Tuning a two-helix minibinder against a conserved protein

The surface this binder covers is built mostly from beta strands, with a patch of valine and isoleucine side chains bordered by more polar loops and a helical stretch. It belongs to a target known simply as a conserved protein, and the sequence here may be just one of its domains.

Target: MDVKEVLLPGVGLRYEFTSYRGDRIGIVARRSGGFDVVLYGRDDPDEARPVLRLTDEEAEAVAQILGAPRIAERFTELTREVPGLKAGQIHIRAGSLFVDRPLGDTRARTRTGASIVAIVRDEDVLASPGPTDVLRAGDVLIVIGTEDGIAGVEQIVEKG

The binder has 64 residues and lays two helices across the patch.

Starting binder: MSLKLLRAISEVRDAVIELAREEIREKRERGEGGDDDDEEIIRQFANAFSAVADILIDILRRRQ

This is the structural model for those sequences.
């Protein structure tokens, strides 16, 4: 994918590229600060539709979500809906046998093939939890796996 | 959207990328890998991460 860089005197720098689906996208990094995101018409390159206006802080945040190593760059080049892996959320209820016990006691990945990639606790997210991280009632496990794998994790935390 | 939420999403993205790398490495160690297989693994984990990000945003917006 080729990104064009165009200097806009007095305004800033405009980056342009065409998405996999054929959308022409422009991002203007303004000298005054902030970023504008536009979509150009497929048939009329002069028809630009503004999509977003971001502060520098907001743009940094978007970059953290979207800006990834080489693996994430391939995401924008690929079609969606690749079969195989799904995501799920599994709530740890107060009655779960795993409340106050380490995540590793579930043996979830070994038993189901699914991976627990985060725990949501209150307003916090614990990314990449380890086997020693203790589960609490009210935790939400964020899981990647097959549908059967995710259902298996749910059964483990509900029944043991 | 808060910076705390965005940092958490970035950290989860890194975790998912590492899972994809691990899967690629394991397949190659079994003699099953290849460039086409690597691209398929990347696609699968990319779609999964996108779904994870949607879930995290939904949960944490409700708690704000």
């Amino acid at each position: 994918m080729d990104v064009k860089e165009v200097l806009l005197p007095g305004v800033g720098l405009r980056y342009e590229f065409t998405s996999y689906r054929g959308d022409r996208i422009g991002i203007v990094a303004r000298r005054s600060g902030g970023f504008d995101v536009v979509l150009y018409g497929r048939d009329d390159p002069d028809e630009a539709r503004p999509v977003l206006r971001l502060t520098d802080e907001e743009a940094e945040a978007v970059a953290q979500i979207l800006g990834a190593p080489r693996i994430a760059e391939r995401f924008t080049e690929l079609t969606r809906e690749v079969p195989g892996l799904k995501a799920g959320q599994i709530h740890i209820r107060a009655g779960s046998l795993f409340v106050d016990r380490p995540l590793g006691d579930t043996r979830a990945r070994t038993r189901t093939g699914a991976s627990i990639v985060a725990i949501v606790r209150d307003e916090d997210v614990l990314a990449s939890p380890g086997p020693t991280d203790v589960l609490r009632a009210g935790d939400v496990l964020i899981v990647i796996g097959t549908e059967d794998g995710i259902a298996g994790v749910e059964q483990i935390v509900e029944k043991g | 959207m808060s910076l705390k939420l965005l940092r958490a999403i970035s950290e989860v993205r890194d975790a998912v990328i590492e899972l994809a790398r691990e899967e690629i490495r394991e397949k190659r160690e079994r003699g099953e890998g290849g460039d086409d297989d690597d691209e398929e693994i990347i696609r699968q984990f990319a779609n999964a991460f996108s779904a994870v990000a949607d879930i995290l945003i939904d949960i944490l917006r409700r708690r704000q």

All structures and outcomes here come from computer predictions of the interface, and none is measured.

When introduced into this binder, I42L has no predicted effect on binding. Neither isoleucine nor leucine at this helix 2 position keeps contact with the target, and the starting design remains the running best.

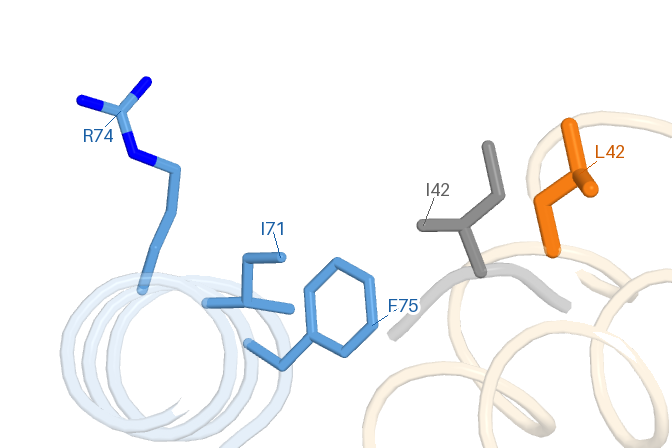
I42L is shown with the old side chain in gray, the new one in orange, and target Ile71, Arg74 and Phe75 in blue. These views use one predicted model apiece and draw its polar contacts as dashes; the text follows the consensus of the predictions, so the two can differ.

According to the structural model, L3G/L6M/E11D leaves binding essentially unaffected. On helix 1, Gly3 gives up faint contacts with target Glu57 and Ala61, Met6 loses leucine's contact with target Ile65, and Asp11 grazes target Ala127 as glutamate did. The tip of this helix seems to contribute little, and the mutations are dropped.

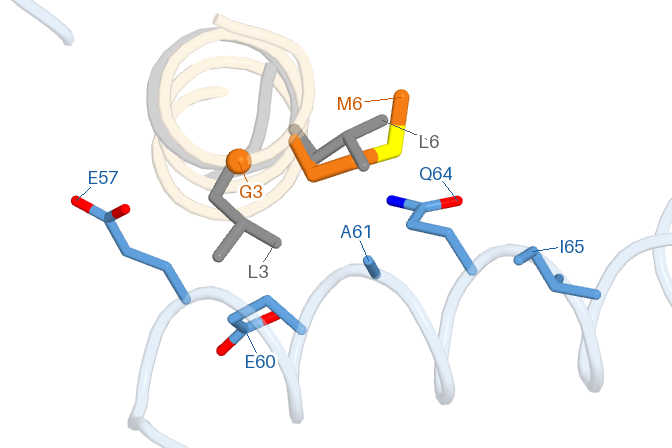
L6M and L3G appear with target Glu57, Ala61 and Ile65.

Carrying A15H, the binder is predicted to bind better than the running best. Ala15, on helix 1, rests against target Ser128. Histidine keeps that contact, adds a hydrogen bond to the serine and reaches target Val117. A longer polar side chain probably suits this edge of the patch, and the mutation is kept.

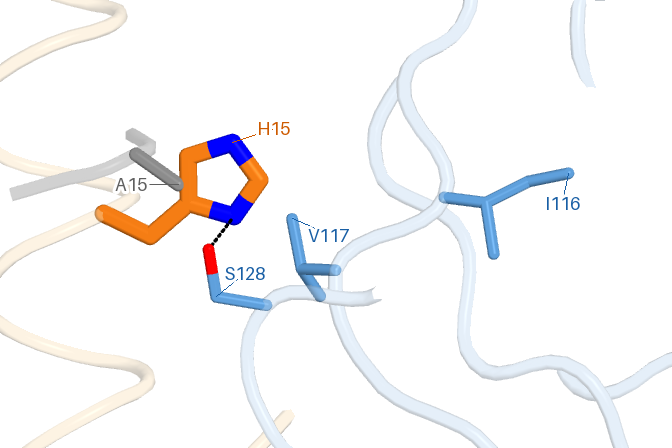
A15H appears with target Ile116, Val117 and Ser128.

Were the binder to take on L6R/D37V/F45Y/L56I, the expected result would be an improvement in binding. On helix 2, Tyr45 retains target Leu85 and adds Phe75, while Ile56 retains target Val125 and Ile142 and adds Val120. Positions 6 and 37 have no lasting contact before or after. Broader hydrophobic coverage may explain the gain, though no single mutation can be credited. All four carry forward.

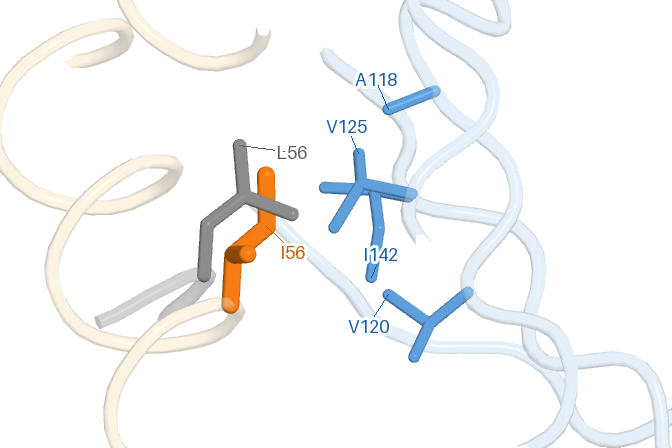
L56I appears with target Val120, Val125 and Ile142.

H15A/N47E/I56L/R63S, compared with the running best, is predicted to reduce affinity sharply. It undoes two earlier mutations and removes the side chains that hydrogen bond to target Ser128 (His15) and to the backbones of target Arg80 (Asn47) and Asp122 (Arg63). The candidate cannot be placed reliably on the target, so its new contacts are unknown, and it is discarded.

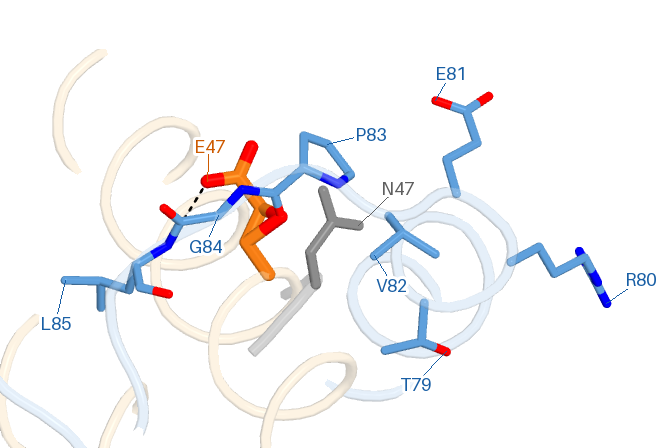
N47E appears with the target stretch from Thr79 to Leu85.

The A51E variant probably binds worse, as modelled. Ala51, on helix 2, only brushes target Ala87, whereas glutamate hydrogen bonds to that residue's backbone. The contacts do not explain the loss, though drawing a charge out of water may cost more than the bond repays. The running best stands.

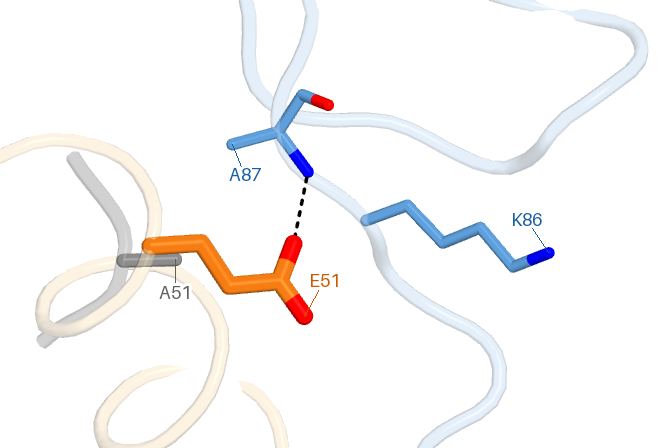
A51E appears with target Lys86 and Ala87.

When introduced together, H15E/F49Y/V52A/L60V have no appreciable effect on predicted binding. Glu15 still meets target Ser128 but loses the hydrogen bond and Val117. Ala52 keeps target Ile144 while releasing Val117 and Ile142, Tyr49 skims Ile144 as phenylalanine did, and Val60 loosens from target Glu123. New contacts from binder Arg63 and Gln64 to target Asp122 and Glu123 may compensate. The candidate is set aside.

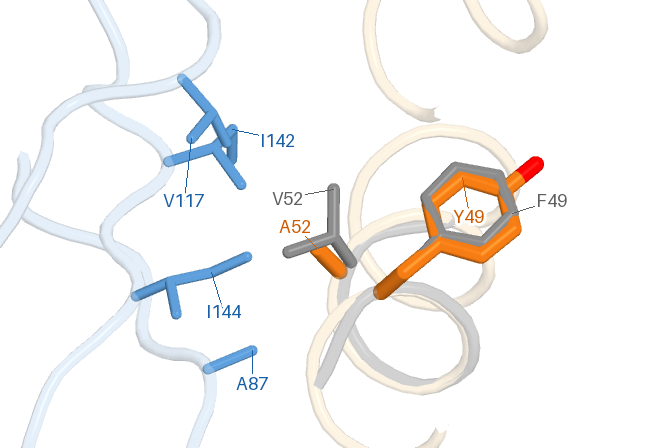
V52A and F49Y appear with target Val117, Ile142 and Ile144.

According to the structural model, D36A/A51E/V52A increases binding. Where Asp36 had no stable contact, alanine settles against Phe75 and Leu78 on the target's helix. Nearby, binder Glu40 gains target Thr79 and Val82, and binder Ile41 also gains Val82. Glu51 again bonds to the target's Ala87 backbone, and Ala52 again keeps only Ile144.

Removing a charge beside hydrophobic residues plausibly lets this end of helix 2 close in, but the three effects cannot be separated. This candidate becomes the running best, even though it includes a mutation that was unfavorable alone.

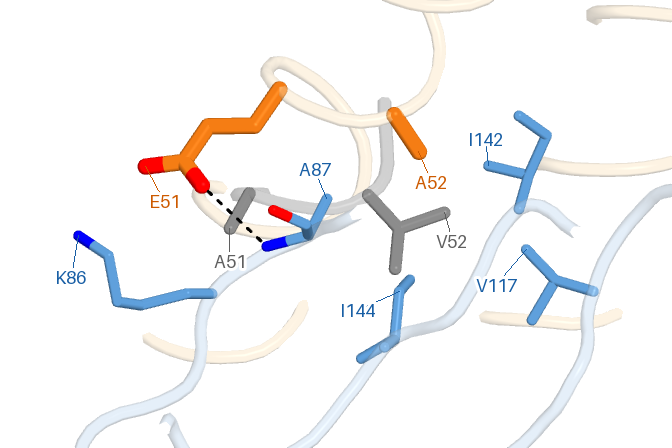
V52A and A51E appear with target Ala87, Val117, Ile142 and Ile144.

Carrying A36N, the binder is expected to bind worse than the running best. Asparagine loses target Phe75 and Leu78, and the recently gained contacts of binder Glu40 and Ile41 go too. This suggests that a polar side chain here unseats the neighboring turn of helix, so Ala36 stays.

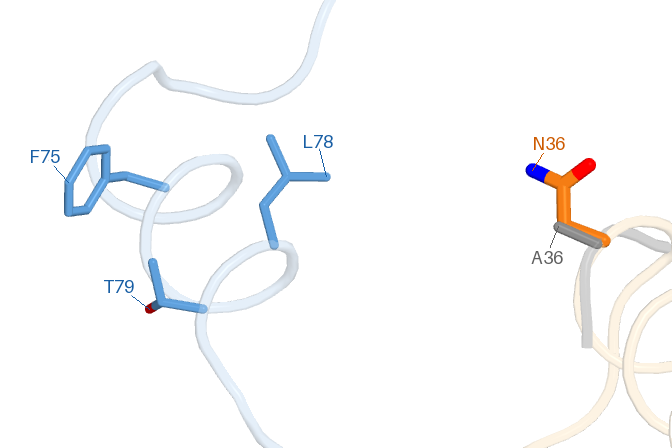
A36N appears with target Phe75, Leu78 and Thr79.

Were the binder to take on A8M, the result would be a large loss of predicted binding. Ala8, on helix 1, sits against target Val125, and methionine reaches Asp124 as well. Although binder Val16 gains target Val117, binder Glu11, Val12 and Ala36 lose target Ala127, Val117 and Phe75, respectively. The extra bulk probably shifts the whole binder, and alanine is retained.

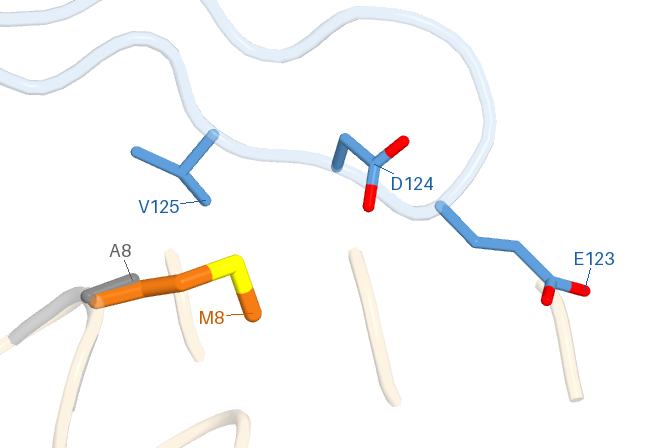
A8M appears with target Glu123, Asp124 and Val125, with the old binder laid onto the new pose.

L5M/E39A/A52D/R63K, compared with the running best, is predicted to weaken affinity greatly. Binder Leu5 and Glu39 had only glancing contacts, but Ala52 lay against target Ile144 and Arg63 bonded to the target's Asp122 backbone. An aspartate facing the hydrophobic patch is a likely culprit, although there is no trustworthy bound structure to check this against. None of the four is kept.

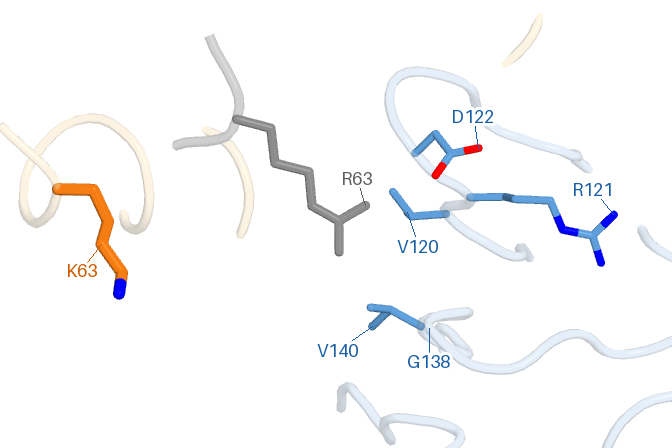
R63K appears with target Val120, Arg121 and Asp122, with the variant laid onto the earlier design's pose.

The R6M/A46G/D54S/L60V variant probably binds about equally well, as modelled. The first three positions make no sustained contact in either form. Val60 only grazes target Val120 and Glu123, which leucine held, while binder Ile56, Arg63 and Gln64 pick up contacts nearby. The trade seems even, and the running best is unchanged.

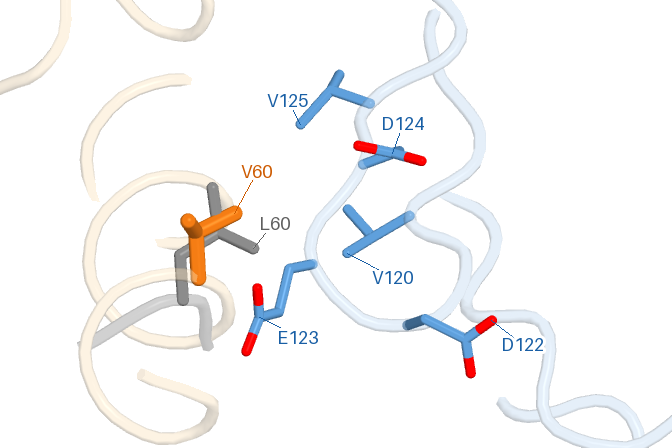
L60V appears with target Val120, Glu123 and Val125.

When introduced into this binder, H15L/A36W/V37F severely impairs predicted binding. Leu15 still covers target Val117 and Ser128 but cannot make histidine's hydrogen bond. Trp36 meets target Pro69 instead of Phe75 and Leu78, Phe37 loses valine's light contacts, and binder Glu40 and Ile41 let go of target Val82. The large rings may pry this end of helix 2 away, though Leu15 could share the blame. The candidate is dropped.

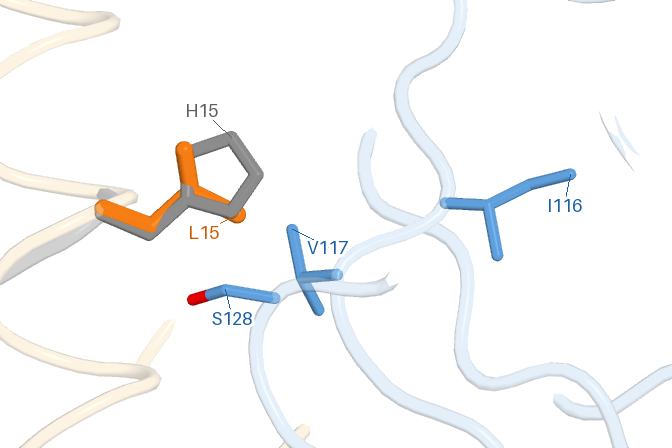
H15L appears with target Ile116, Val117 and Ser128, with the old binder laid onto the new pose.

According to the structural model, Y45R leaves binding about the same. In the running best, Tyr45 lies against target Leu85 and Ile144. Arginine keeps only Leu85, perhaps through the nonpolar part of its long side chain, so a ring seems optional here. Tyr45 remains.

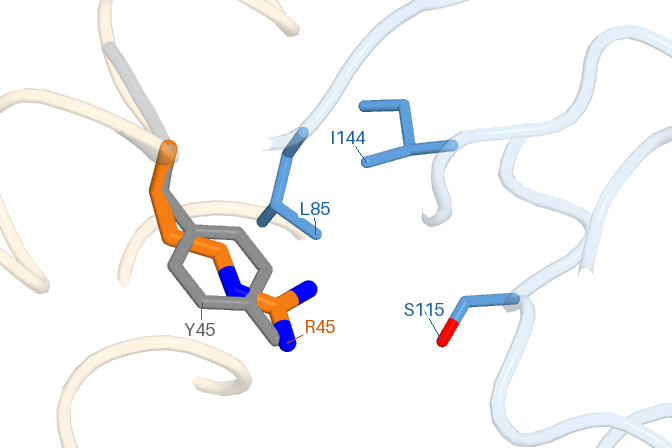
Y45R appears with target Leu85, Ser115 and Ile144.

Carrying L60V alone, the binder is predicted to bind like the running best. The shorter side chain again eases off target Val120 and Glu123, as binder Ile56, Arg63 and Gln64 gain target Val125, Asp122 and Glu123. Binder Ala36 also loses its contacts, but Glu40 and Ile41 hold theirs, hinting that the seating of this whole stretch matters more than one residue's contacts. Leu60 is retained.

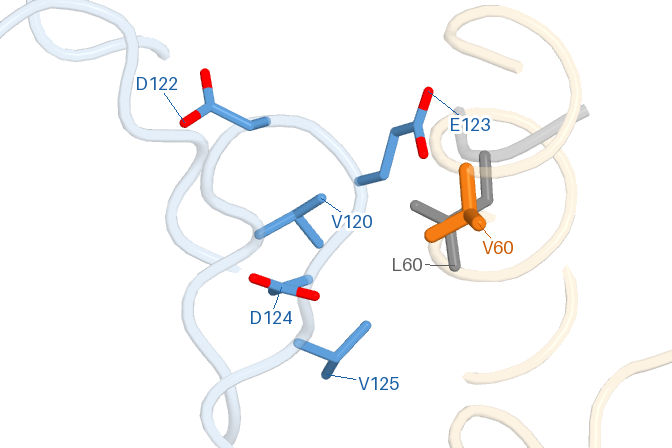
L60V appears with target Val120, Asp122, Glu123 and Val125.

Were the binder to take on V12I/I41F/A48D, the computed result would be a steep loss of binding. Ile12 adds target Ala118 to valine's contacts, Phe41 loses target Val82, and binder Ala36 comes off the target's helix. Asp48 touches the same target residues as alanine did, Leu85, Lys86 and Ile144, but now presses a charge against two hydrophobic side chains. That charge or the added bulk elsewhere could be responsible, and the mutations are discarded.

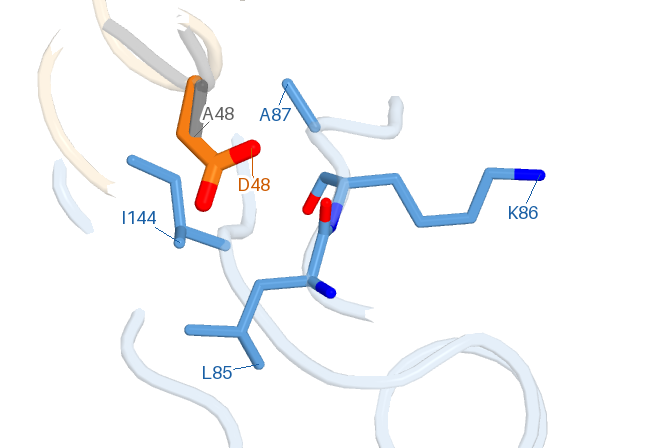
A48D appears with target Leu85, Lys86 and Ile144, with the old binder laid onto the new pose.

The best design overall carries L6R/A15H/D36A/D37V/F45Y/A51E/V52A/L56I. It is predicted to bind far better than the starting design, with a confidently modelled interface.

Final binder: MSLKLRRAISEVRDHVIELAREEIREKRERGEGGDAVDEEIIRQYANAFSEAADIIIDILRRRQ

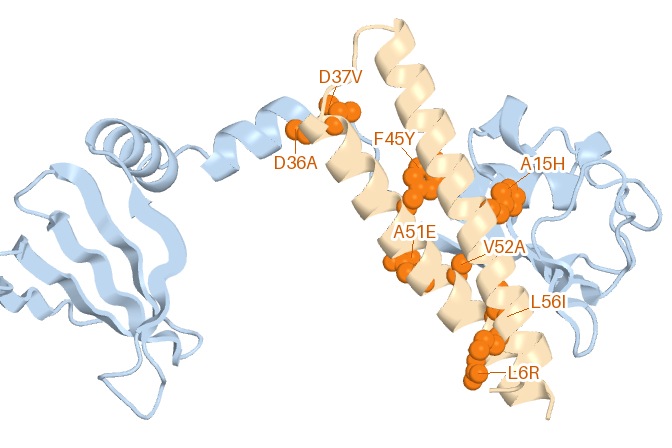
The final complex has the target in pale blue, the binder in pale orange, and side chains that differ from the start as orange spheres.

The predictions favor a binder whose second helix offers a mostly nonpolar face to the target's strands. Binder Tyr45, Ala48 and Ala52 cover the area around target Leu85 and Ile144, while Ile55, Ile56, Ile59 and Leu60 extend the cover toward target Val120, Val140 and Ile142. On helix 1, they favor a small alanine at position 8, nonpolar residues at 12 and 16, and histidine at 15, although glutamate there is tolerated in one combination. Alanine is the preferred choice at 36, beside the target's helix. Around the rim, binder Lys4 and Glu22 form salt bridges with target Asp124 and Arg109, and binder Gln44, Glu51 and Arg63 hydrogen bond to the target's backbone.

Binder positions 6, 42, 45 and 60 accept the alternatives tried. The predictions argue against bulk at 8, asparagine at 36 and Glu51 introduced on its own. Less certainly, since these changes came in groups, they also disfavor aspartate at 48 or 52 and large rings at 36, 37 and 41.